# Substitutions in a nanobody designed against a Kroppenstedtia DUF4309 protein

Target, a DUF4309 domain-containing protein from Kroppenstedtia (possibly a single domain): MRDFRFELNNANIEALKKGEISGFPVQLGDDENRVKKVLGKPDQRKDDGQGQITLSYPNYELSLVDYEGVGVEMKKLKVPVVKAVSFPVQMTKSDIEAVMGKPSDQRVLRPNYPELEYQLGRYDLLFLTTQERKVFEGPYDELYFVDSRT

Starting nanobody, numbered sequentially along the chain: QVQLVESGGGSVQAGGSLRLSCAASGNTSKLNVYGWFRQAPGKEREGVAALNKKLLQLYYADSVKGRFTVSLDNAKNTVYLQMNSLKPEDTALYYCAAGEASVFFDWSDPADYQYWGQGTQVTVSA

Computed backbone of the complex, before any changes:
Amino acid sequence: MRDFRFELNNANIEALKKGEISGFPVQLGDDENRVKKVLGKPDQRKDDGQGQITLSYPNYELSLVDYEGVGVEMKKLKVPVVKAVSFPVQMTKSDIEAVMGKPSDQRVLRPNYPELEYQLGRYDLLFLTTQERKVFEGPYDELYFVDSRT
Amino acid sequence: QVQLVESGGGSVQAGGSLRLSCAASGNTSKLNVYGWFRQAPGKEREGVAALNKKLLQLYYADSVKGRFTVSLDNAKNTVYLQMNSLKPEDTALYYCAAGEASVFFDWSDPADYQYWGQGTQVTVSA
């Protein structure tokens, strides 16, 4: 499934609430050993030396961390685990709302970088722009699915 | 509408440790990033460490990697900077900062943080 392509639709929303991506063999929280077993070797592995690892595949990226927790006691992990998955998209706010409904929050990051957030319990779905946009309508070109541990 | 209050600064000998705290109060629900900056006399303010709580991403300046640790107590809205193996060149006024960014931001650019504390002094003697 290293060539998997994500498509946002009503059928896959319920899986996202459980930390799963329909038709994708990796879920948030999987360790890197499982990722390599089911997806094979990434096209690129970037280790920032600070406990964050990015695995790049043809149509998605996995963000892994080698630590757990956000609170006072952060614990080092022996094997990094998947914290987020990002997919390219090309969707307006109207396109996204037709599937997801109204966002849980929306904000502007630096002038002209709007973001839509959907809170799905433990998990969040974020729609982002990689280019300046003067309006919230977008288009949005990147989607992040992340374990927020809220 | 957000207030940040630093504490834990002080004087210590080289090789020692200090733990800085930064308590956030007010409308903290939109805060996604927390940063520590420092400024020594005659130098520009520089990023030291930062945390993005949305993506659970940590950032460190090369000069502090392996010695400093940023963490967050989300229940108390308090961010910490644990500073170990301190060196005289770590002497500076340390600032806590917070922002609303979630993914795309420059963790080391002060312009990406909307809220700032007054600073706490750290002095490391040889």
């Amino acid at each position: 499934m290293r060539d998997f392509r994500f498509e946002l639709n009503n059928a896959n929303i319920e899986a996202l609430k459980k930390g799963e991506i329909s038709g994708f063999p990796v879920q948030l929280g999987d360790d890197e050993n499982r990722v390599k077993k089911v997806l094979g070797k990434p096209d690129q592995r970037k280790d920032d030396g600070q406990g964050q690892i990015t695995l790049s595949y043809p149509n998605y990226e996995l963000s892994l961390v080698d630590y757990e927790g956000v609170g006072v006691e952060m614990k080092k992990l022996k094997v990094p685990v998947v914290k987020a998955v990002s997919f390219p998209v090309q969707m307006t706010k109207s396109d996204i709302e037709a599937v997801m409904g109204k966002p849980s929050d929306q904000r502007v990051l630096r002038p002209n970088y709007p973001e839509l957030e959907y809170q799905l319990g433990r998990y969040d779905l974020l729609f982002l722009t990689t280019q300046e946009r003067k309006v919230f309508e977008g288009p949005y070109d990147e989607l992040y699915f992340v374990d927020s541990r809220t | 509408q957000v207030q940040l209050v630093e504490s834990g600064g002080g004087s210590v000998q080289a090789g020692g440790s200090l733990r800085l705290s930064c308590a956030a109060s007010g409308n903290t629900s939109k805060l996604n990033v927390y940063g520590w900056f420092r400024q020594a006399p005659g130098k520009e303010r520089e990023g030291v460490a930062a945390l993005n709580k949305k993506l659970l991403q940590l950032y460190y300046a090369d000069s502090v990697k392996g010695r400093f640790t940023v963490s967050l107590d989300n229940a108390k809205n308090t961010v910490y900077l644990q500073m170990n193996s301190l060196k005289p060149e770590d002497t500076a006024l340390y600032y806590c900062a917070a922002g609303e960014a979630s993914v795309f931001f420059d963790w080391s650019d002060p312009a990406d943080y909307q809220y700032w504390g007054q600073g706490t002094q750290v002095t490391v003697s040889a």

Every structure and binding outcome described here was computed, and none was measured.

## Trial 1: p.Leu56Gly

In the binder's CDR2, Leu56 packed against target Tyr67, Val70 and Lys83 and formed a backbone hydrogen bond to Tyr67. The substitution p.Leu56Gly was predicted to be neutral for binding and was not retained. Gly56 kept only the hydrogen bond, while binder Val103 gained contact with target Leu126. The leucine side chain therefore seemed dispensable.

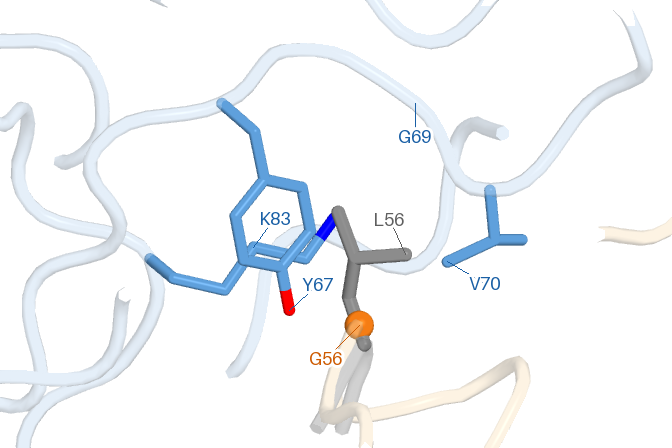
Binder p.Leu56Gly near target Tyr67, Val70 and Lys83, with the old side chain in gray, the new residue in orange and target residues in blue. Each close-up shows one of several predicted models, with close polar atoms joined by dashes; only those that persist from model to model count as bonds in the text.

## Trial 2: p.Leu55Pro and p.Glu100Leu

Binder Leu55 (CDR2) rested on target Val146, and Glu100 (CDR3) grazed target Arg107. With p.Leu55Pro and p.Glu100Leu, the modelled grip on the target loosened greatly, and the pair was discarded. No reliable binding arrangement emerged. Proline may have distorted CDR2, or leucine may have removed a useful attraction to Arg107, but the effects could not be separated.

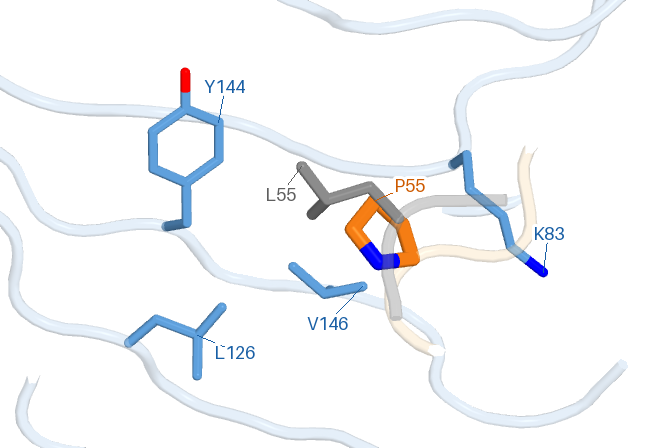
Binder p.Leu55Pro with target Lys83, Leu126, Tyr144 and Val146.

## Trial 3: p.Leu58Met

The binder's Leu58, in CDR2, lay against target Tyr67 and made a backbone hydrogen bond to target Gln52. After p.Leu58Met, the complex was expected to form about as readily, so the working design stood. Met58 lost that bond but touched both Tyr67 and Met74, and binder Asn74 gained a hydrogen bond to target Thr150. Exchanging similar nonpolar side chains apparently produced offsetting changes.

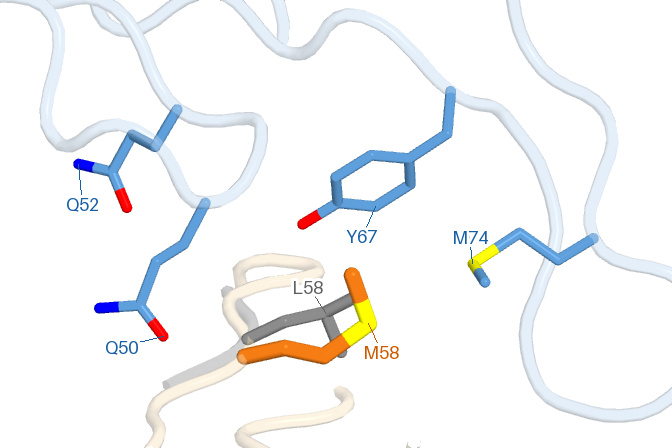
Binder p.Leu58Met with target Gln52, Tyr67 and Met74.

## Trial 4: p.Lys54His

Lys54 of the binder's CDR2 formed salt bridges with target Glu117 and Asp124 and packed against Leu126. Introducing p.Lys54His gave far looser predicted binding, and lysine was kept. The variant could not be placed on the target with confidence. Histidine is shorter and mostly uncharged at neutral pH, so it probably could not satisfy these acidic strand residues.

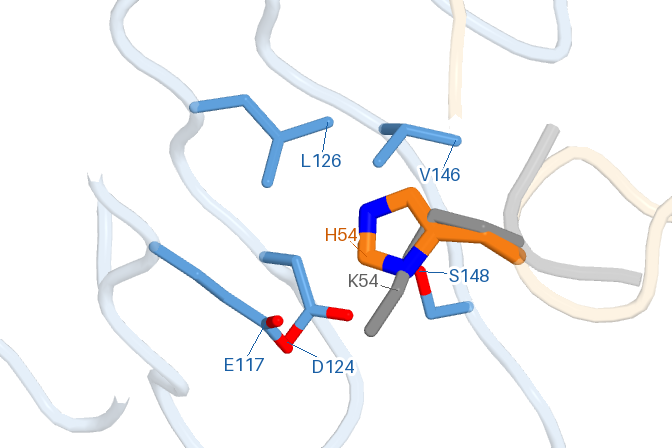
Binder p.Lys54His with target Glu117, Asp124 and Leu126.

## Trial 5: p.Leu56Ser and p.Gln57Gly

Binder Leu56 contacted target Tyr67, Val70 and Lys83, and its CDR2 neighbor Gln57 packed against target Gln52. For p.Leu56Ser with p.Gln57Gly, the computed binding verdict was favorable, and this variant became the working design.

Ser56 hydrogen-bonded to Lys83, while Gly57 only brushed Gln52. Binder Val103 gained packing with target Leu126, whereas binder Leu55 and Tyr60 lost theirs with target Val146 and Gln50, respectively. A hydroxyl may have suited the lysine's charged tip, and glycine may have relaxed the loop, but neither substitution was tested alone.

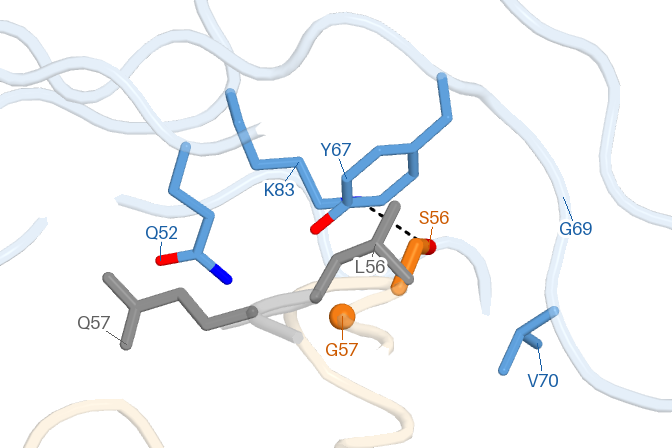
Binder p.Leu56Ser and p.Gln57Gly with target Gln52, Tyr67, Val70 and Lys83.

## Trial 6: p.Lys30Phe and p.Ser56Gln

In the working design, Lys30 (CDR1) formed a salt bridge with target Asp105, and Ser56 bonded to target Lys83. When p.Lys30Phe and p.Ser56Gln were combined, predicted binding worsened, and neither was kept.

Phe30 made no lasting contact. Gln56 preserved the Lys83 bond and packed against target Tyr67, Val70 and Lys83, and the backbones of binder residues 56 and 57 bonded to Tyr67. The lost salt bridge may have outweighed these additions, although glutamine could also have contributed to the decline.

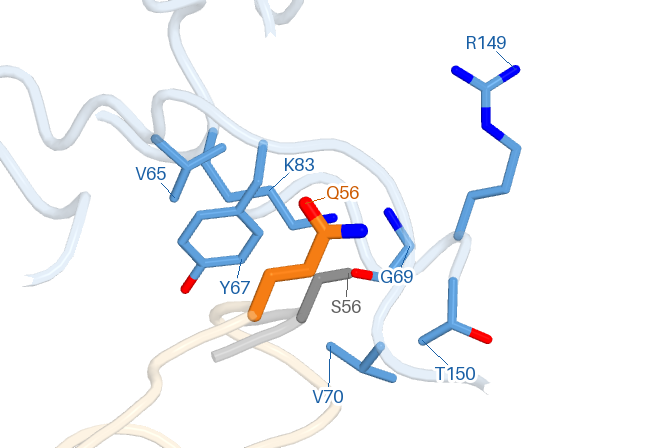
Binder p.Ser56Gln with target Tyr67, Val70 and Lys83.

## Trial 7: p.Ser56Phe and p.Tyr59Ser

Binder Ser56 hydrogen-bonded to target Lys83, and Tyr59, also in CDR2, lay against target Gln50 and Gln52. Together, p.Ser56Phe and p.Tyr59Ser were predicted to be detrimental to binding and were dropped.

Phe56 traded the Lys83 bond for packing against target Tyr67, Val70 and Lys83, and both it and binder Gly57 made backbone bonds to Tyr67. Ser59 offered only a backbone bond to Gln50. Losing either the serine's bond or the tyrosine's packing could have been responsible.

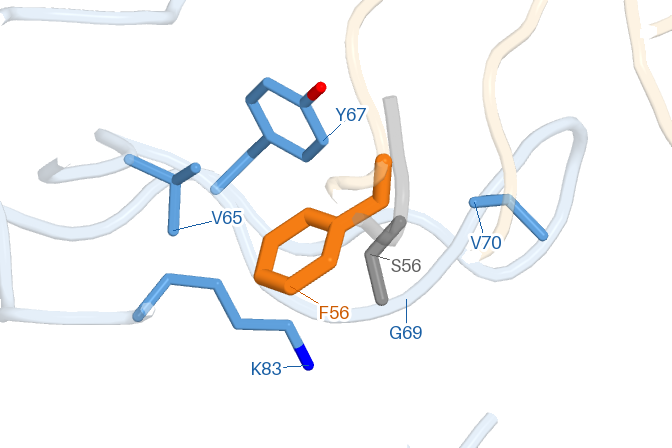
Binder p.Ser56Phe with target Tyr67, Val70 and Lys83.

## Trial 8: p.Leu55Phe

Binder Leu55 now only skimmed target Gln52, Val65, Lys83 and Val146. The modelled grip of the p.Leu55Phe variant loosened, so leucine remained. Phe55 packed against target Leu126, Tyr144 and Val146, and binder Ser102 reached target Leu109, but binder Val103 lost Leu126. The larger ring may have competed with CDR3 for the same hydrophobic strand surface.

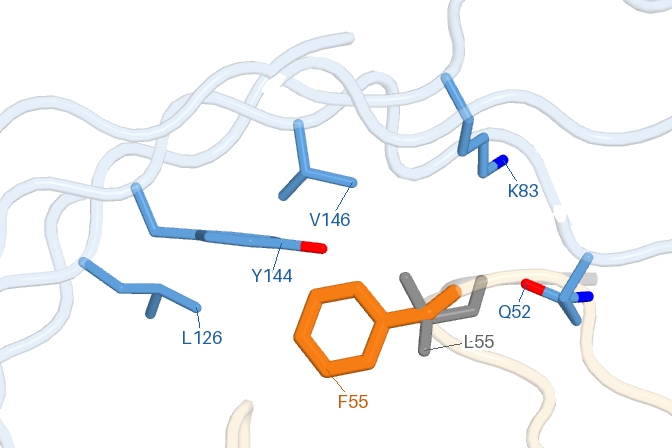
Binder p.Leu55Phe with target Leu126, Tyr144 and Val146.

## Trial 9: p.Lys30Tyr

The binder's Lys30 paired with Asp105 on a target strand. With p.Lys30Tyr, the complex was expected to form less readily, and the substitution was rejected. Tyr30 scarcely reached Asp105, although binder Lys54 gained packing with target Val146 and binder Leu58 a backbone bond to target Tyr67. The result suggested that the positive charge mattered, consistent with trial 6.

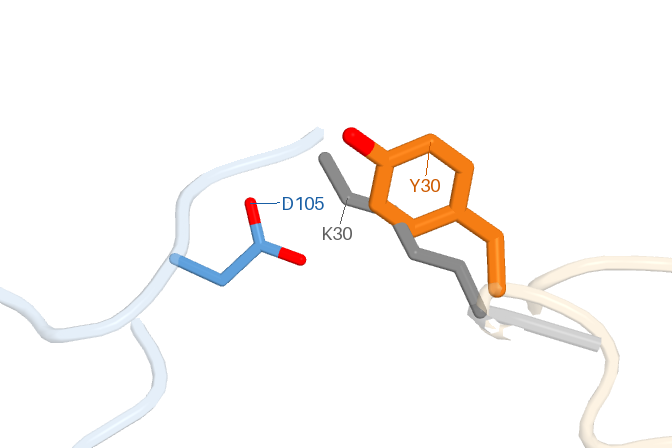
Binder p.Lys30Tyr with target Asp105.

## Trial 10: p.Leu58Arg

In the working design, Leu58 packed against target Met74. Introducing p.Leu58Arg produced tighter predicted binding, and the substitution was carried forward. Arg58 retained Met74, added packing against target Val70 and hydrogen-bonded to the backbone of Val70 and Gly71. Arginine probably suited this target loop because its long stem could pack while its tip donated hydrogen bonds to backbone carbonyls, which leucine and methionine side chains cannot do.

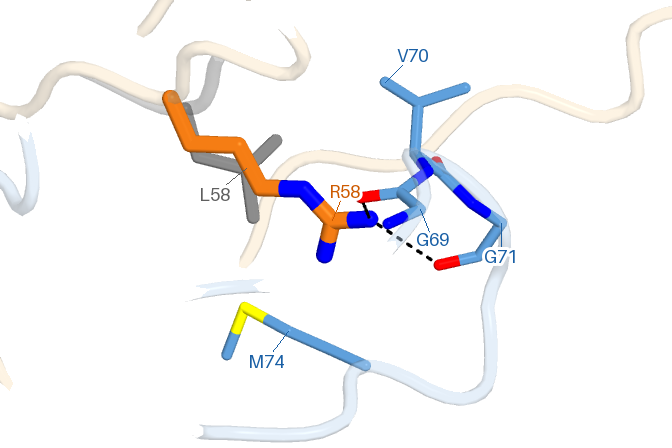
Binder p.Leu58Arg with target Gly69, Val70, Gly71 and Met74.

## Trial 11: p.Trp107Asn

Trp107, in the binder's CDR3, made only marginal contact with target Gln50. The computed verdict on p.Trp107Asn was neutral, leaving the working design unchanged. Asn107 had no persistent partner on the target, so the large indole ring had apparently contributed little to the interface.

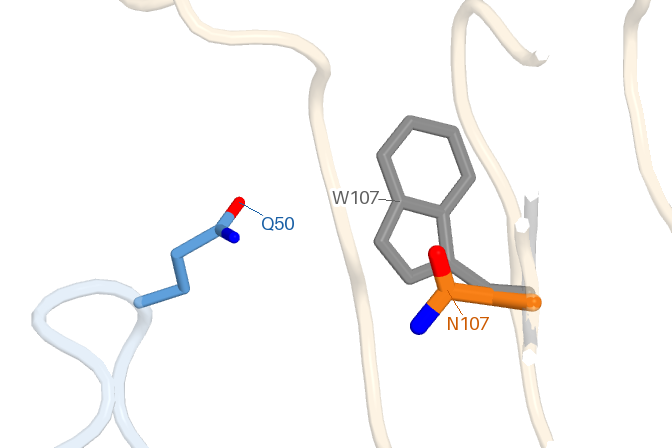
Binder p.Trp107Asn with target Gln50.

## Trial 12: p.Tyr59Gly

Binder Tyr59 rested against target Gln50 and Gln52. Following p.Tyr59Gly, predicted binding worsened, and tyrosine was retained. Gly59 hardly touched Gln50, and binder Ser56 lost its bond to target Lys83, although binder Glu100 gained a salt bridge with target Arg107. The ring probably both covered the glutamines and steadied CDR2, which could also help explain trial 7.

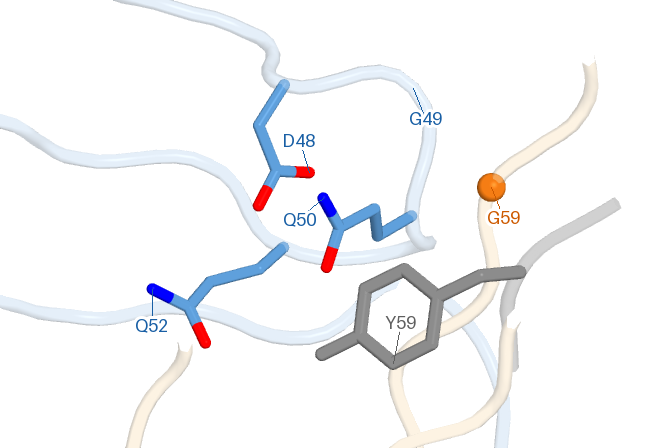
Binder p.Tyr59Gly with target Gln50 and Gln52.

## Trial 13: p.Asp112Tyr

Asp112 of the binder's CDR3 packed against target Arg110 and formed a salt bridge with it. The substitution p.Asp112Tyr was predicted to be a setback for binding and was not adopted. Tyr112 lay against target Leu109 and Arg110, while binder Glu100 paired with target Arg107 and binder Ser102 touched target Leu126. These gains apparently did not make up for the lost charge pairing.

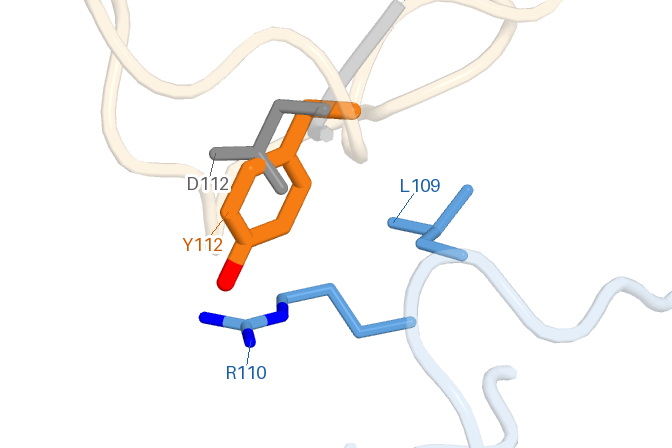
Binder p.Asp112Tyr with target Leu109 and Arg110.

## Trial 14: p.Phe105Arg

Binder Phe105, in CDR3, had no consistent contact with the target. The modelled grip of the p.Phe105Arg variant tightened, and it became the working design. Arg105 packed against target Arg110 and Tyr113 and hydrogen-bonded to Tyr113. Binder Leu55, Arg58 and Tyr60 engaged target Val146, Gln52 and Gln50, respectively, while binder Val103 lost target Leu126.

The new contacts seemingly outweighed the closeness of like charges, perhaps because binder Asp109 and Asp112 already offset the charge of target Arg110.

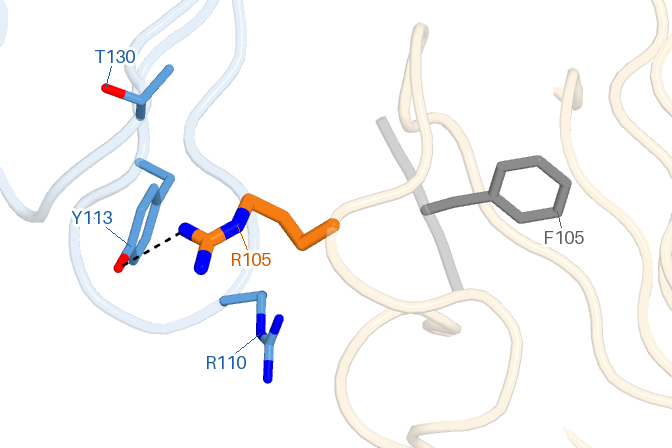
Binder p.Phe105Arg with target Arg110, Tyr113 and Thr130.

## Trial 15: p.Asn52Arg

The binder's Asn52, in CDR2, only brushed target Val70. With p.Asn52Arg, the complex was expected to form much less readily, and asparagine was kept. Arg52 hydrogen-bonded to target Gln52, and binder Leu55 touched target Lys83. However, binder Ser56 lost its bond to Lys83, and binder Arg58 lost its bonds to target Gln52 and the Gly69 backbone. The bulky arginine probably disturbed the seating of CDR2.

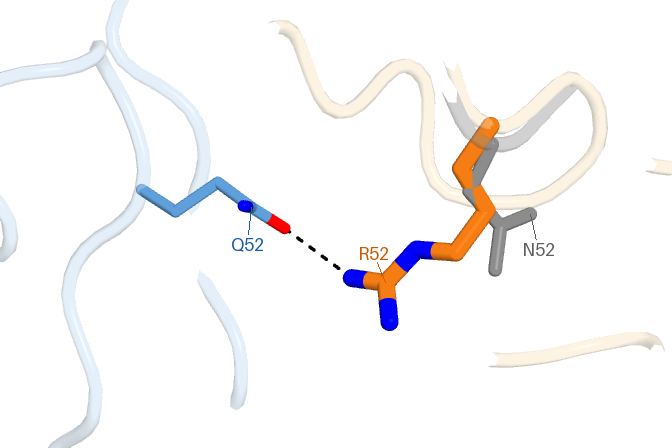
Binder p.Asn52Arg with target Gln52.

## Trial 16: p.Ser56Asp

Binder Ser56 now bonded to target Lys83, touched target Gly69 and made a backbone bond to target Tyr67. Introducing p.Ser56Asp left predicted binding about steady, so serine stayed. Asp56 kept the Tyr67 and Gly69 contacts, bonded to the Gly69 backbone, and packed against Lys83 while forming a salt bridge with it. The contacts did not explain the lack of gain, though the cost of stripping water from a carboxylate may have contributed.

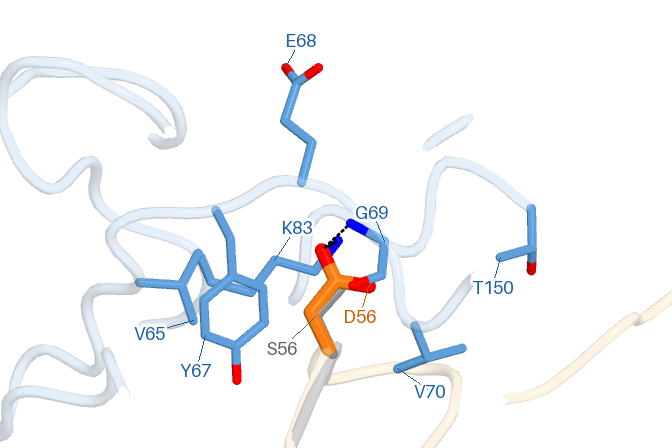
Binder p.Ser56Asp with target Tyr67, Gly69 and Lys83.

## Final design and target preferences

The best design was that of trial 14, carrying p.Leu56Ser, p.Gln57Gly, p.Leu58Arg and p.Phe105Arg. Its interface was modelled with confidence, and it was predicted to bind far better than the starting nanobody.

Final sequence: QVQLVESGGGSVQAGGSLRLSCAASGNTSKLNVYGWFRQAPGKEREGVAALNKKLSGRYYADSVKGRFTVSLDNAKNTVYLQMNSLKPEDTALYYCAAGEASVFRDWSDPADYQYWGQGTQVTVSA

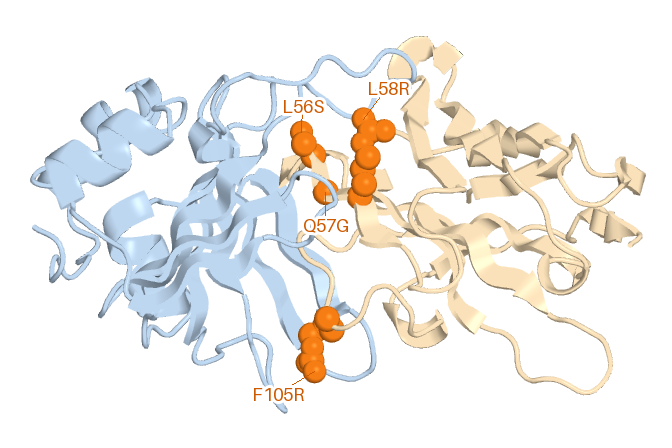
The final complex, with the target in pale blue, the binder in pale orange and side chains that differ from the start as orange spheres.

The predictions favored complementary charges: binder Lys54 against target Glu117 and Asp124, binder Lys30 against target Asp105, and binder Asp112 against target Arg110. In CDR2, they favored a small polar residue at 56 facing target Lys83, accompanied by Gly57, then arginine at 58 to bond with the target's Gly69–Gly71 backbone and tyrosine at 59 to cover its glutamines. In CDR3, they favored arginine at 105 beside target Tyr113, whereas Trp107 was replaceable.

Other modelled contacts were never tested individually. Binder Val103 packed against target Leu128 and Tyr144, binder Ser102 bonded to target Arg107 and Glu115, and framework Leu72 paired backbone to backbone with target Val70.

The predictions disfavored replacing the charges at binder positions 30, 54 and 112 with aromatic rings, removing the ring at 59, and adding bulk at 52 or 55. Additional packing alone did not reliably help, particularly when a salt bridge or a neighbor's contact was lost.